Side-chain replacements in a minibinder against Deinococcus L-rhamnose mutarotase

The surface that the binder covers on Deinococcus L-rhamnose mutarotase consists of a helical stretch bearing charged side chains and a neighboring loop rich in proline and glycine. The binder is a helical protein of 67 residues. All structures and binding effects described here are model predictions, and experiments might show otherwise.

Target sequence: MQRIASVIRLRPEHRDEYLRLHANPWPEVMATLRRVGVSNYSIFLHGDTLFSYLEFHGNSWEEAQAEIARDPKTREWWTHTDPCQEPVPGARPGEWWSTMTPVFLLE

Starting binder sequence: SKEEIKEALKIAKKMYKYYEKIGDKENAERALYLYQNVGKNEIAFVTYERGWRNSPEKTKEKVLAMQ

Predicted complex (target, then binder):
């Protein structure tokens, strides 16, 4: 099992829309996440920064991300959420959400 | 598709030229990564698509005008 945390900027002018979208999430998008092995998926907001946390139970996170990206409903969902977001400064090339480095774990 | 990848390569190259021209090193590096990888990696293609679709309209106009 892998713990994956990420950050992205929330555009302030789109804050209410982002919150509205996540108050009424799409069941098929959530079903895709569960199918590929994602659990405990949480998104937190502080200031203009969104933080996400998830646990991944599959064999390859890279392949899971590719499978998620192939889902038409997820791609449609992203057309609504992406305009609310902007990669953080210093995000690595090839990232929308920037993956964080884990620094401590207590089980 | 093959046609979507060909268009992505063309635009990523123009994005690189634009950001190099205006001195935006971080976005130039991102554009170069996308140019090098959108034909080889599904995640790179998706990242290109999300970034390009959500770029400011004025930025898109300037990028498309690049040689």
């Amino acid at each position: 099992m892998q713990r994956i945390a990420s950050v992205i900027r929330l555009r302030p002018e789109h804050r209410d829309e982002y919150l509205r979208l996540h108050a009424n999430p799409w069941p098929e998008v959530m079903a895709t996440l569960r199918r590929v092995g994602v659990s405990n998926y949480s998104i937190f907001l502080h200031g203009d920064t969104l933080f996400s946390y998830l646990e991944f139970h599959g064999n390859s996170w890279e392949e899971a991300q590719a499978e998620i990206a192939r889902d038409p409903k997820t791609r449609e969902w992203w057309t609504h959420t992406d305009p609310c977001q902007e990669p953080v400064p210093g995000a690595r090339p090839g990232e929308w959400w920037s993956t964080m480095t884990p620094v401590f774990l207590l089980e | 598709s093959k046609e979507e990848i060909k268009e992505a390569l063309k635009i990523a190259k123009k994005m690189y030229k634009y950001y190099e021209k205006i001195g935006d090193k971080e976005n130039a590096e991102r554009a170069l990564y996308l140019y090098q990888n959108v034909g080889k990696n599904e995640i790179a293609f998706v990242t290109y698509e999300r970034g390009w679709r959500n770029s400011p309209e004025k930025t898109k106009e300037k990028v498309l005008a690049m040689q």

Each design is compared with the reference, the best design up to that point, beginning with the starting binder. Replacements always refer to binder residues.

The first design combines R50W and R53N in helix 3. Both arginines form salt bridges with target D82, and R50 also lies against target W78 and W96. Predicted binding is greatly reduced, and the complex cannot be modelled reliably. Loss of positive charge beside the aspartate is a plausible cause, although the two replacements cannot be separated.

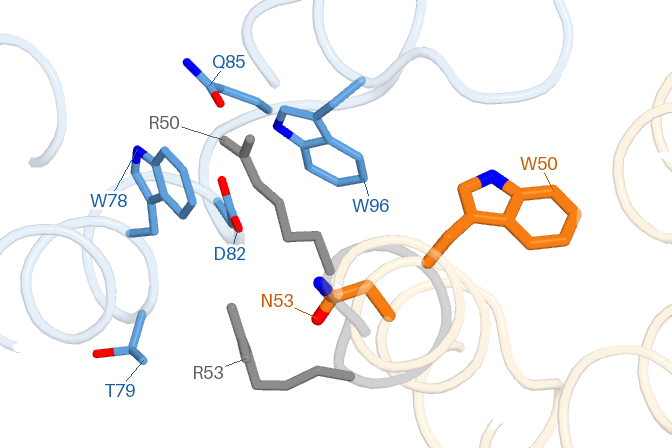
R50W and R53N overlaid on the reference pose near target W78, D82 and W96, with old side chains gray, new ones orange and target residues blue. Dashes in these pictures mark polar contacts in a single prediction; the discussion ignores those that don't recur across predictions.

E29L and E49V remove two glutamates, one resting on target P93 and the other paired with target R75. The calculation strongly disfavors the pair and yields no dependable binding geometry. Valine cannot keep the salt bridge and suits helices poorly, but the leucine may contribute too.

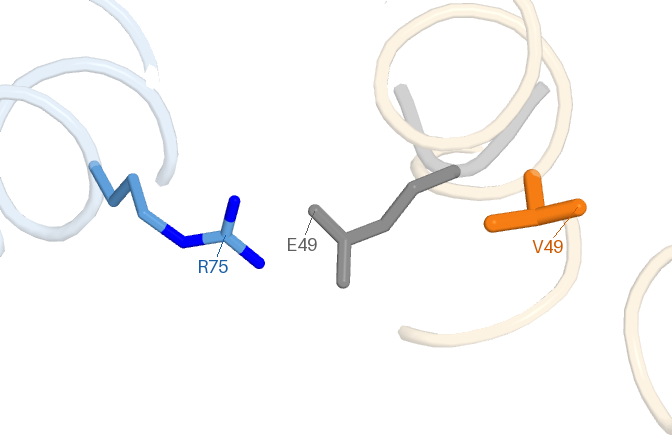
E49V overlaid on the reference pose beside target R75.

T47N alters a helix 3 threonine that hydrogen bonds to the backbone of target G94 and contacts G94 and E95. It is predicted to be very harmful, leaving the binder's placement uncertain. In this background, the threonine's close fit against the loop may be hard to spare.

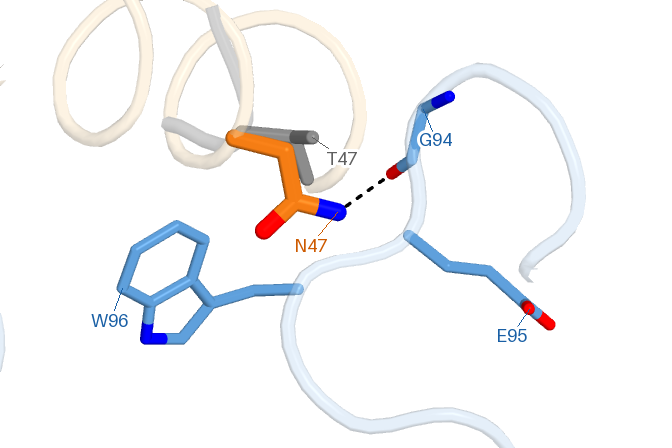
T47N with target G94, E95 and W96.

N41S shortens a binder loop residue that only grazes target E62. Predicted binding is reduced. The serine makes no persistent contact, and so small a change at the interface does not readily explain the result.

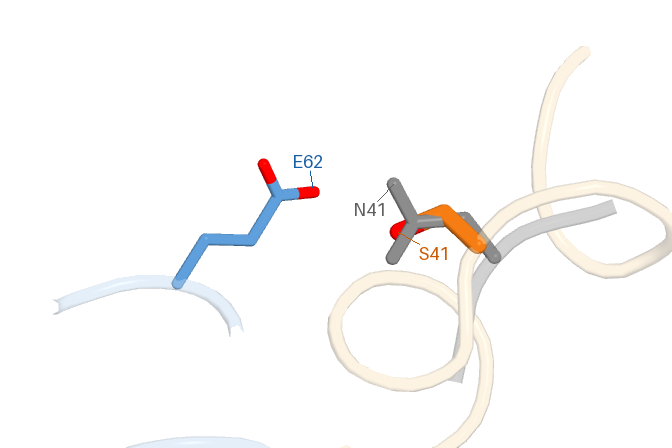
N41S with target E62.

R30N is paired with E42Y. R30, in helix 2, brushes the target loop around P87 and P93, while E42, in helix 3, forms a salt bridge with target R70. Together they are predicted to impair binding severely. With no trustworthy model of the complex, the loss cannot be assigned to either.

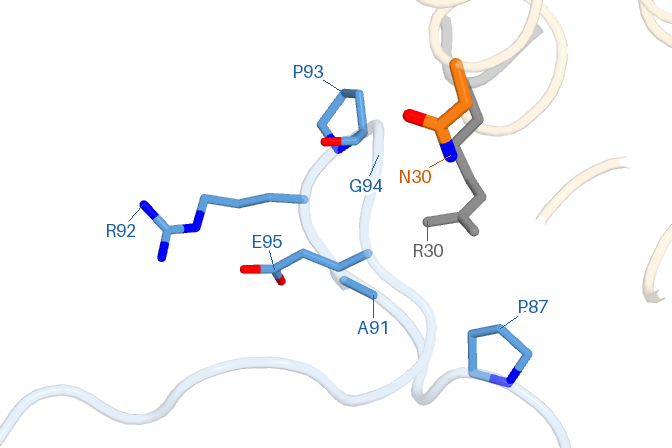
R30N overlaid on the reference pose near target P87 and A91 to E95.

Y33H replaces a helix 2 tyrosine that covers target P93 and G94. The calculation disfavors it. Histidine retains P93 but loses G94, suggesting that the larger ring better covers this flat stretch of loop.

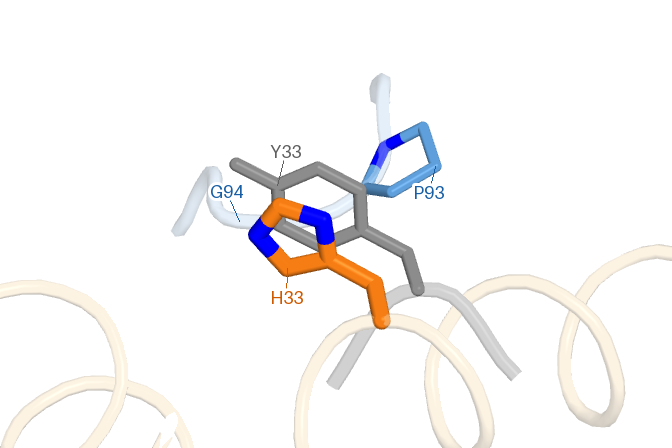
Y33H with target P93 and G94.

T47N returns alongside G51F. T47 holds the backbone of target G94, and G51, a helical turn away, scarcely reaches target W96. Predicted binding is improved, and this design becomes the reference. N47 keeps the hydrogen bond, F51 packs against target P87, E95 and W96, and binder N54 gains contact with W96. Since T47N alone is disfavored, the gain points to the phenylalanine, which probably fills space that glycine leaves empty.

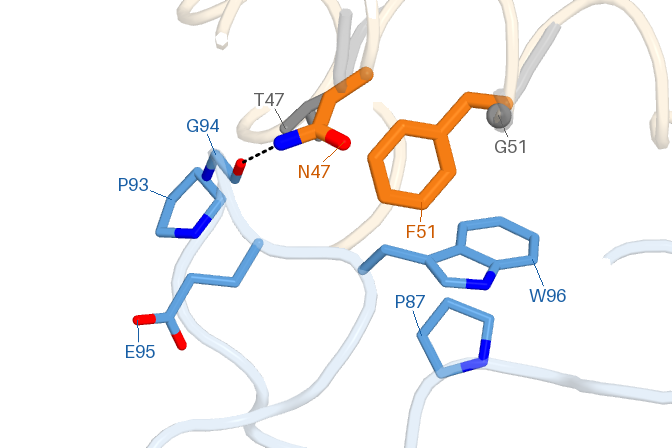
T47N and G51F with target P87 and P93 to W96.

I43L and E49F change helix 3 residues that respectively contact target Q65 and A66 and pair with target R75. The combination is predicted to be harmful. L43 keeps only Q65, and F49 finds no lasting partner. Binder E42 switches from target R70 to R75, and F51 loses target E95. Removing a salt bridge while exposing a hydrophobic ring may account for the loss, though neither replacement is isolated.

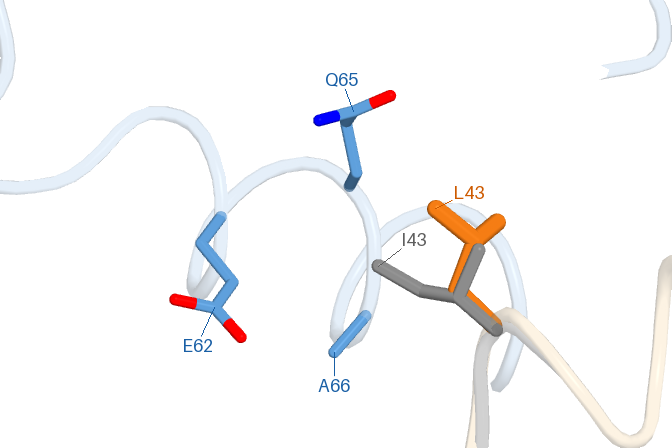
I43L with target E62, Q65 and A66.

F51V puts a smaller side chain in place of the ring that spans target P87, E95 and W96. Predicted binding is reduced. Valine reaches only W96, and a new contact between binder R30 and target P87 evidently does not compensate. Position 51 appears to need bulk as well as hydrophobicity.

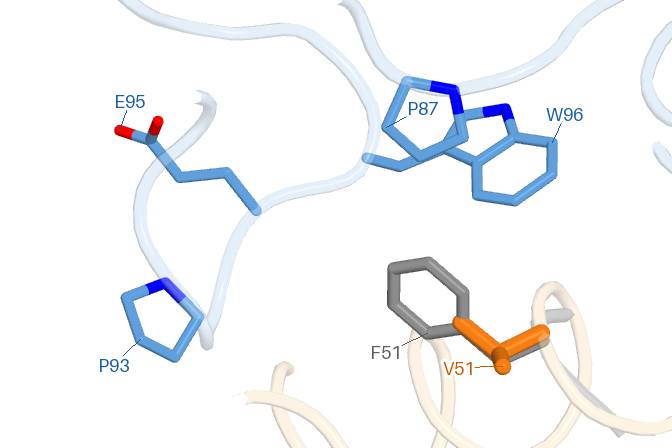
F51V with target P87, P93, E95 and W96.

R50Y and N54M both concern residues touching target D82 and W96, with R50 also contacting W78. This design is heavily disfavored by the calculation, and no credible complex emerges. Tyrosine could pack against tryptophans but cannot form the salt bridge, which again suggests a need for charge, although N54M may share responsibility.

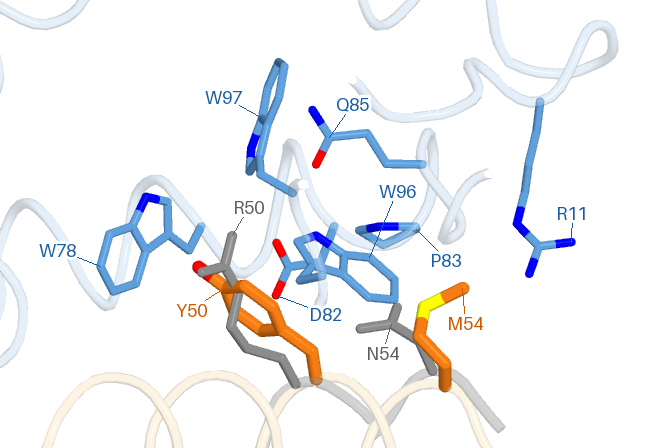
R50Y and N54M with target residues including W78, D82 and W96.

E29D and R30Y change adjacent helix 2 residues at target P93, which E29 skims and R30 rests against. Predicted binding is sharply reduced, and the binder's position is unresolved. Aspartate's low helix propensity or crowding by tyrosine could be involved, but the contacts offer no clear answer.

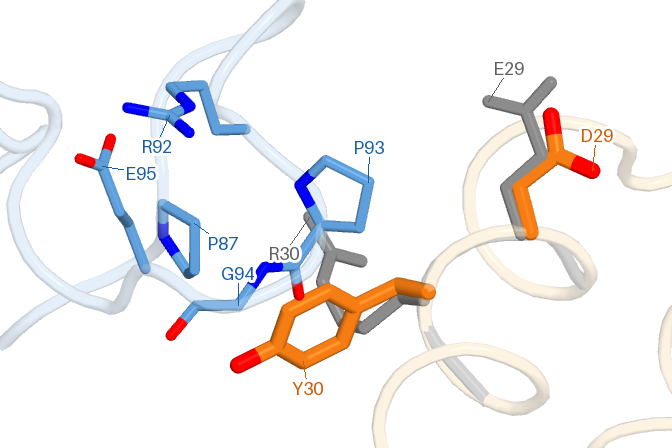
E29D and R30Y overlaid on the reference pose near target P87 and R92 to E95.

N41S and I43L are next tested together. N41 has no stable target contact in this reference, and I43 touches target Q65 and A66. The pair is predicted to be helpful and is carried forward into a new reference. S41 remains clear of the target and L43 contacts only Q65, so the contacts do not explain the gain. Both replacements appear in earlier disfavored designs, suggesting that their effects depend on the surrounding sequence.

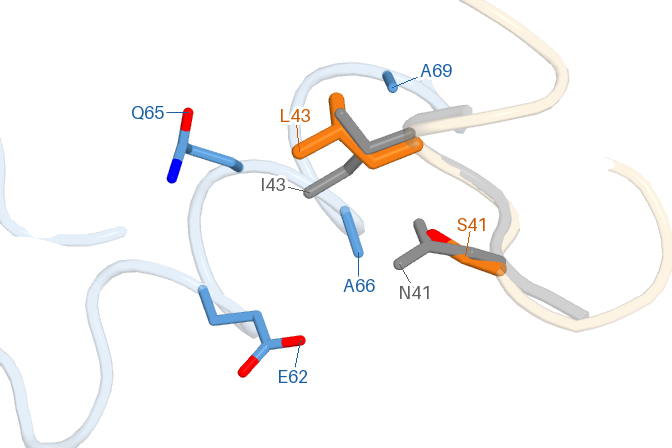
N41S and I43L with target E62, Q65, A66 and A69.

E26K accompanies L43V. E26, in helix 2, hydrogen bonds to the backbone of target G90, and L43 lies on target Q65. Predicted binding is essentially unchanged, so the reference stays. K26 bonds to the backbone of target P89 instead and V43 retains Q65, while binder E42 loses its salt bridge with target R70. The loop backbone offers both donors and acceptors, which may let it accommodate either charge.

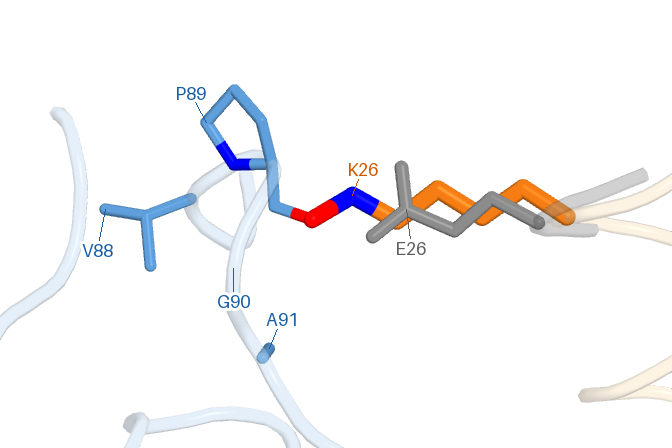
E26K with target V88 to A91.

R50E and N54Y revisit the residues facing target D82 and W96, where R50 supplies a salt bridge and N54 makes packing contacts. They are predicted to impair binding greatly, with no well-defined complex. Glutamate would be expected to repel D82, though the tyrosine's effect is unknown.

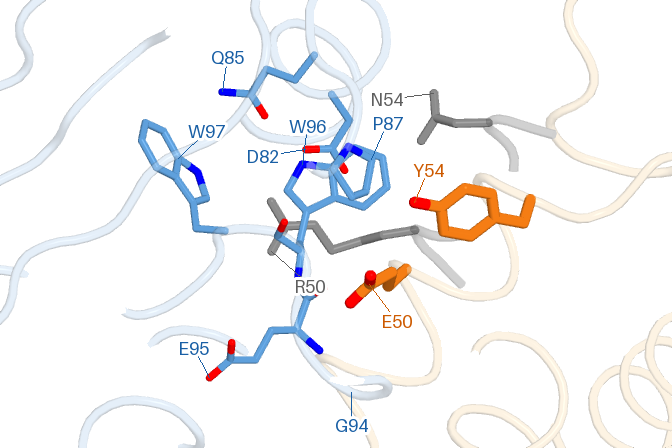
R50E and N54Y overlaid on the reference pose near target residues including D82 and W96.

R30V removes an arginine lying on target P93, while N54W enlarges the residue against target D82 and W96. The calculation disfavors this design. V30 loses contact, and W54 meets target E86, P87 and W96 but no longer D82. The binder shifts, and its E26 loses the hydrogen bond to target G90. Either the added bulk or the lost support in helix 2 could displace it.

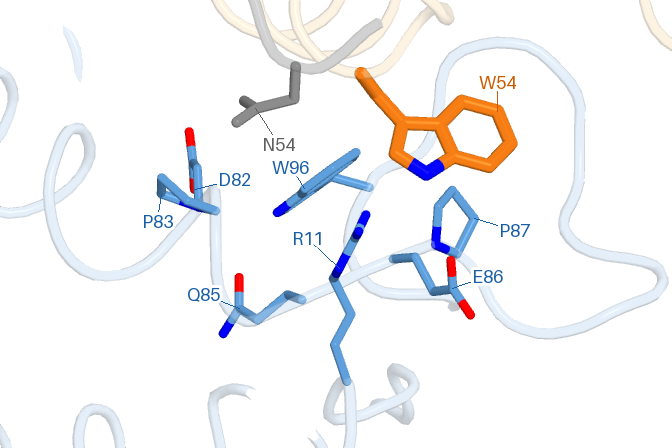
N54W with target residues including D82, E86, P87 and W96.

L34F enlarges a helix 2 leucine that has no consistent contact with the target. The replacement is predicted to improve binding and joins the reference. F34 reaches target G94, next to binder Y33. Glycine leaves the backbone exposed, and a flat ring is probably well suited to covering it.

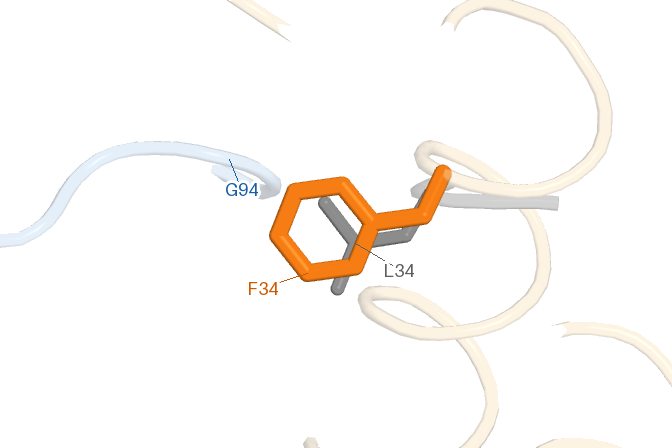
L34F with target G94.

E42W replaces the glutamate that lies against target R70 and pairs with its charge. It is predicted to be harmless but brings no clear gain, and is not retained. W42 hydrogen bonds to the backbone of target A69 and packs against A69, R70 and R75, while binder R50 adds packing with target D82. These contacts may offset the lost salt bridge.

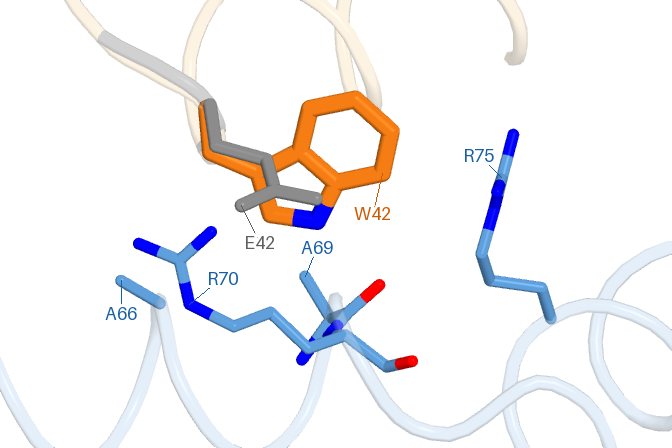
E42W with target A66, A69, R70 and R75.

L43Q introduces a polar side chain where leucine packs against target Q65. Predicted binding is greatly reduced. Q43 makes only glancing contact with Q65 and A66, although binder N47 gains packing with target G94. Isoleucine, leucine and valine all maintain contact with Q65, so this position seems to need nonpolar character.

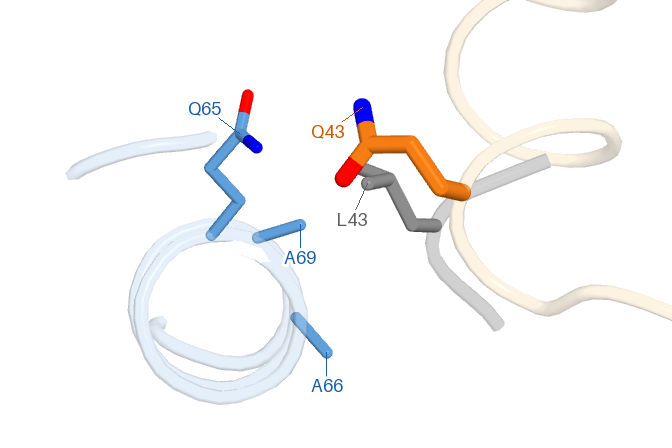
L43Q with target Q65, A66 and A69.

The best design overall is the reference established by L34F, which also carries N41S, I43L, T47N and G51F. Its predicted binding is much improved over the starting binder, and its interface is modelled with confidence.

Final binder sequence: SKEEIKEALKIAKKMYKYYEKIGDKENAERALYFYQNVGKSELAFVNYERFWRNSPEKTKEKVLAMQ

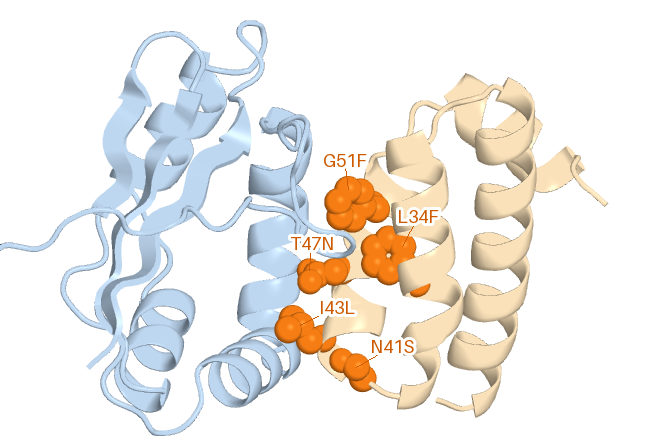
The final complex, with the target pale blue, the binder pale orange and side chains that differ from the start as orange spheres.

Against this target, the predictions favor arginines at binder positions 50 and 53 beside target D82, with R50 also lying on W78 and W96. They favor aromatic rings against the target loop: Y33 and F34 over G94, and F51 against P87, E95 and W96. Binder positions 26 and 47 supply hydrogen bonds to the loop backbone, with N47 favored only in company with F51. Aliphatic residues at 43 and 46 cover target Q65, A69 and W78, while position 42 accepts glutamate or tryptophan beside target R70.

The predictions argue against smaller side chains at binder positions 33 and 51 and a polar one at 43. Every design that replaces binder E29, R30, E49, R50, R53 or N54 is also disfavored, but those replacements all come in pairs, so the case for keeping any one of them is less certain.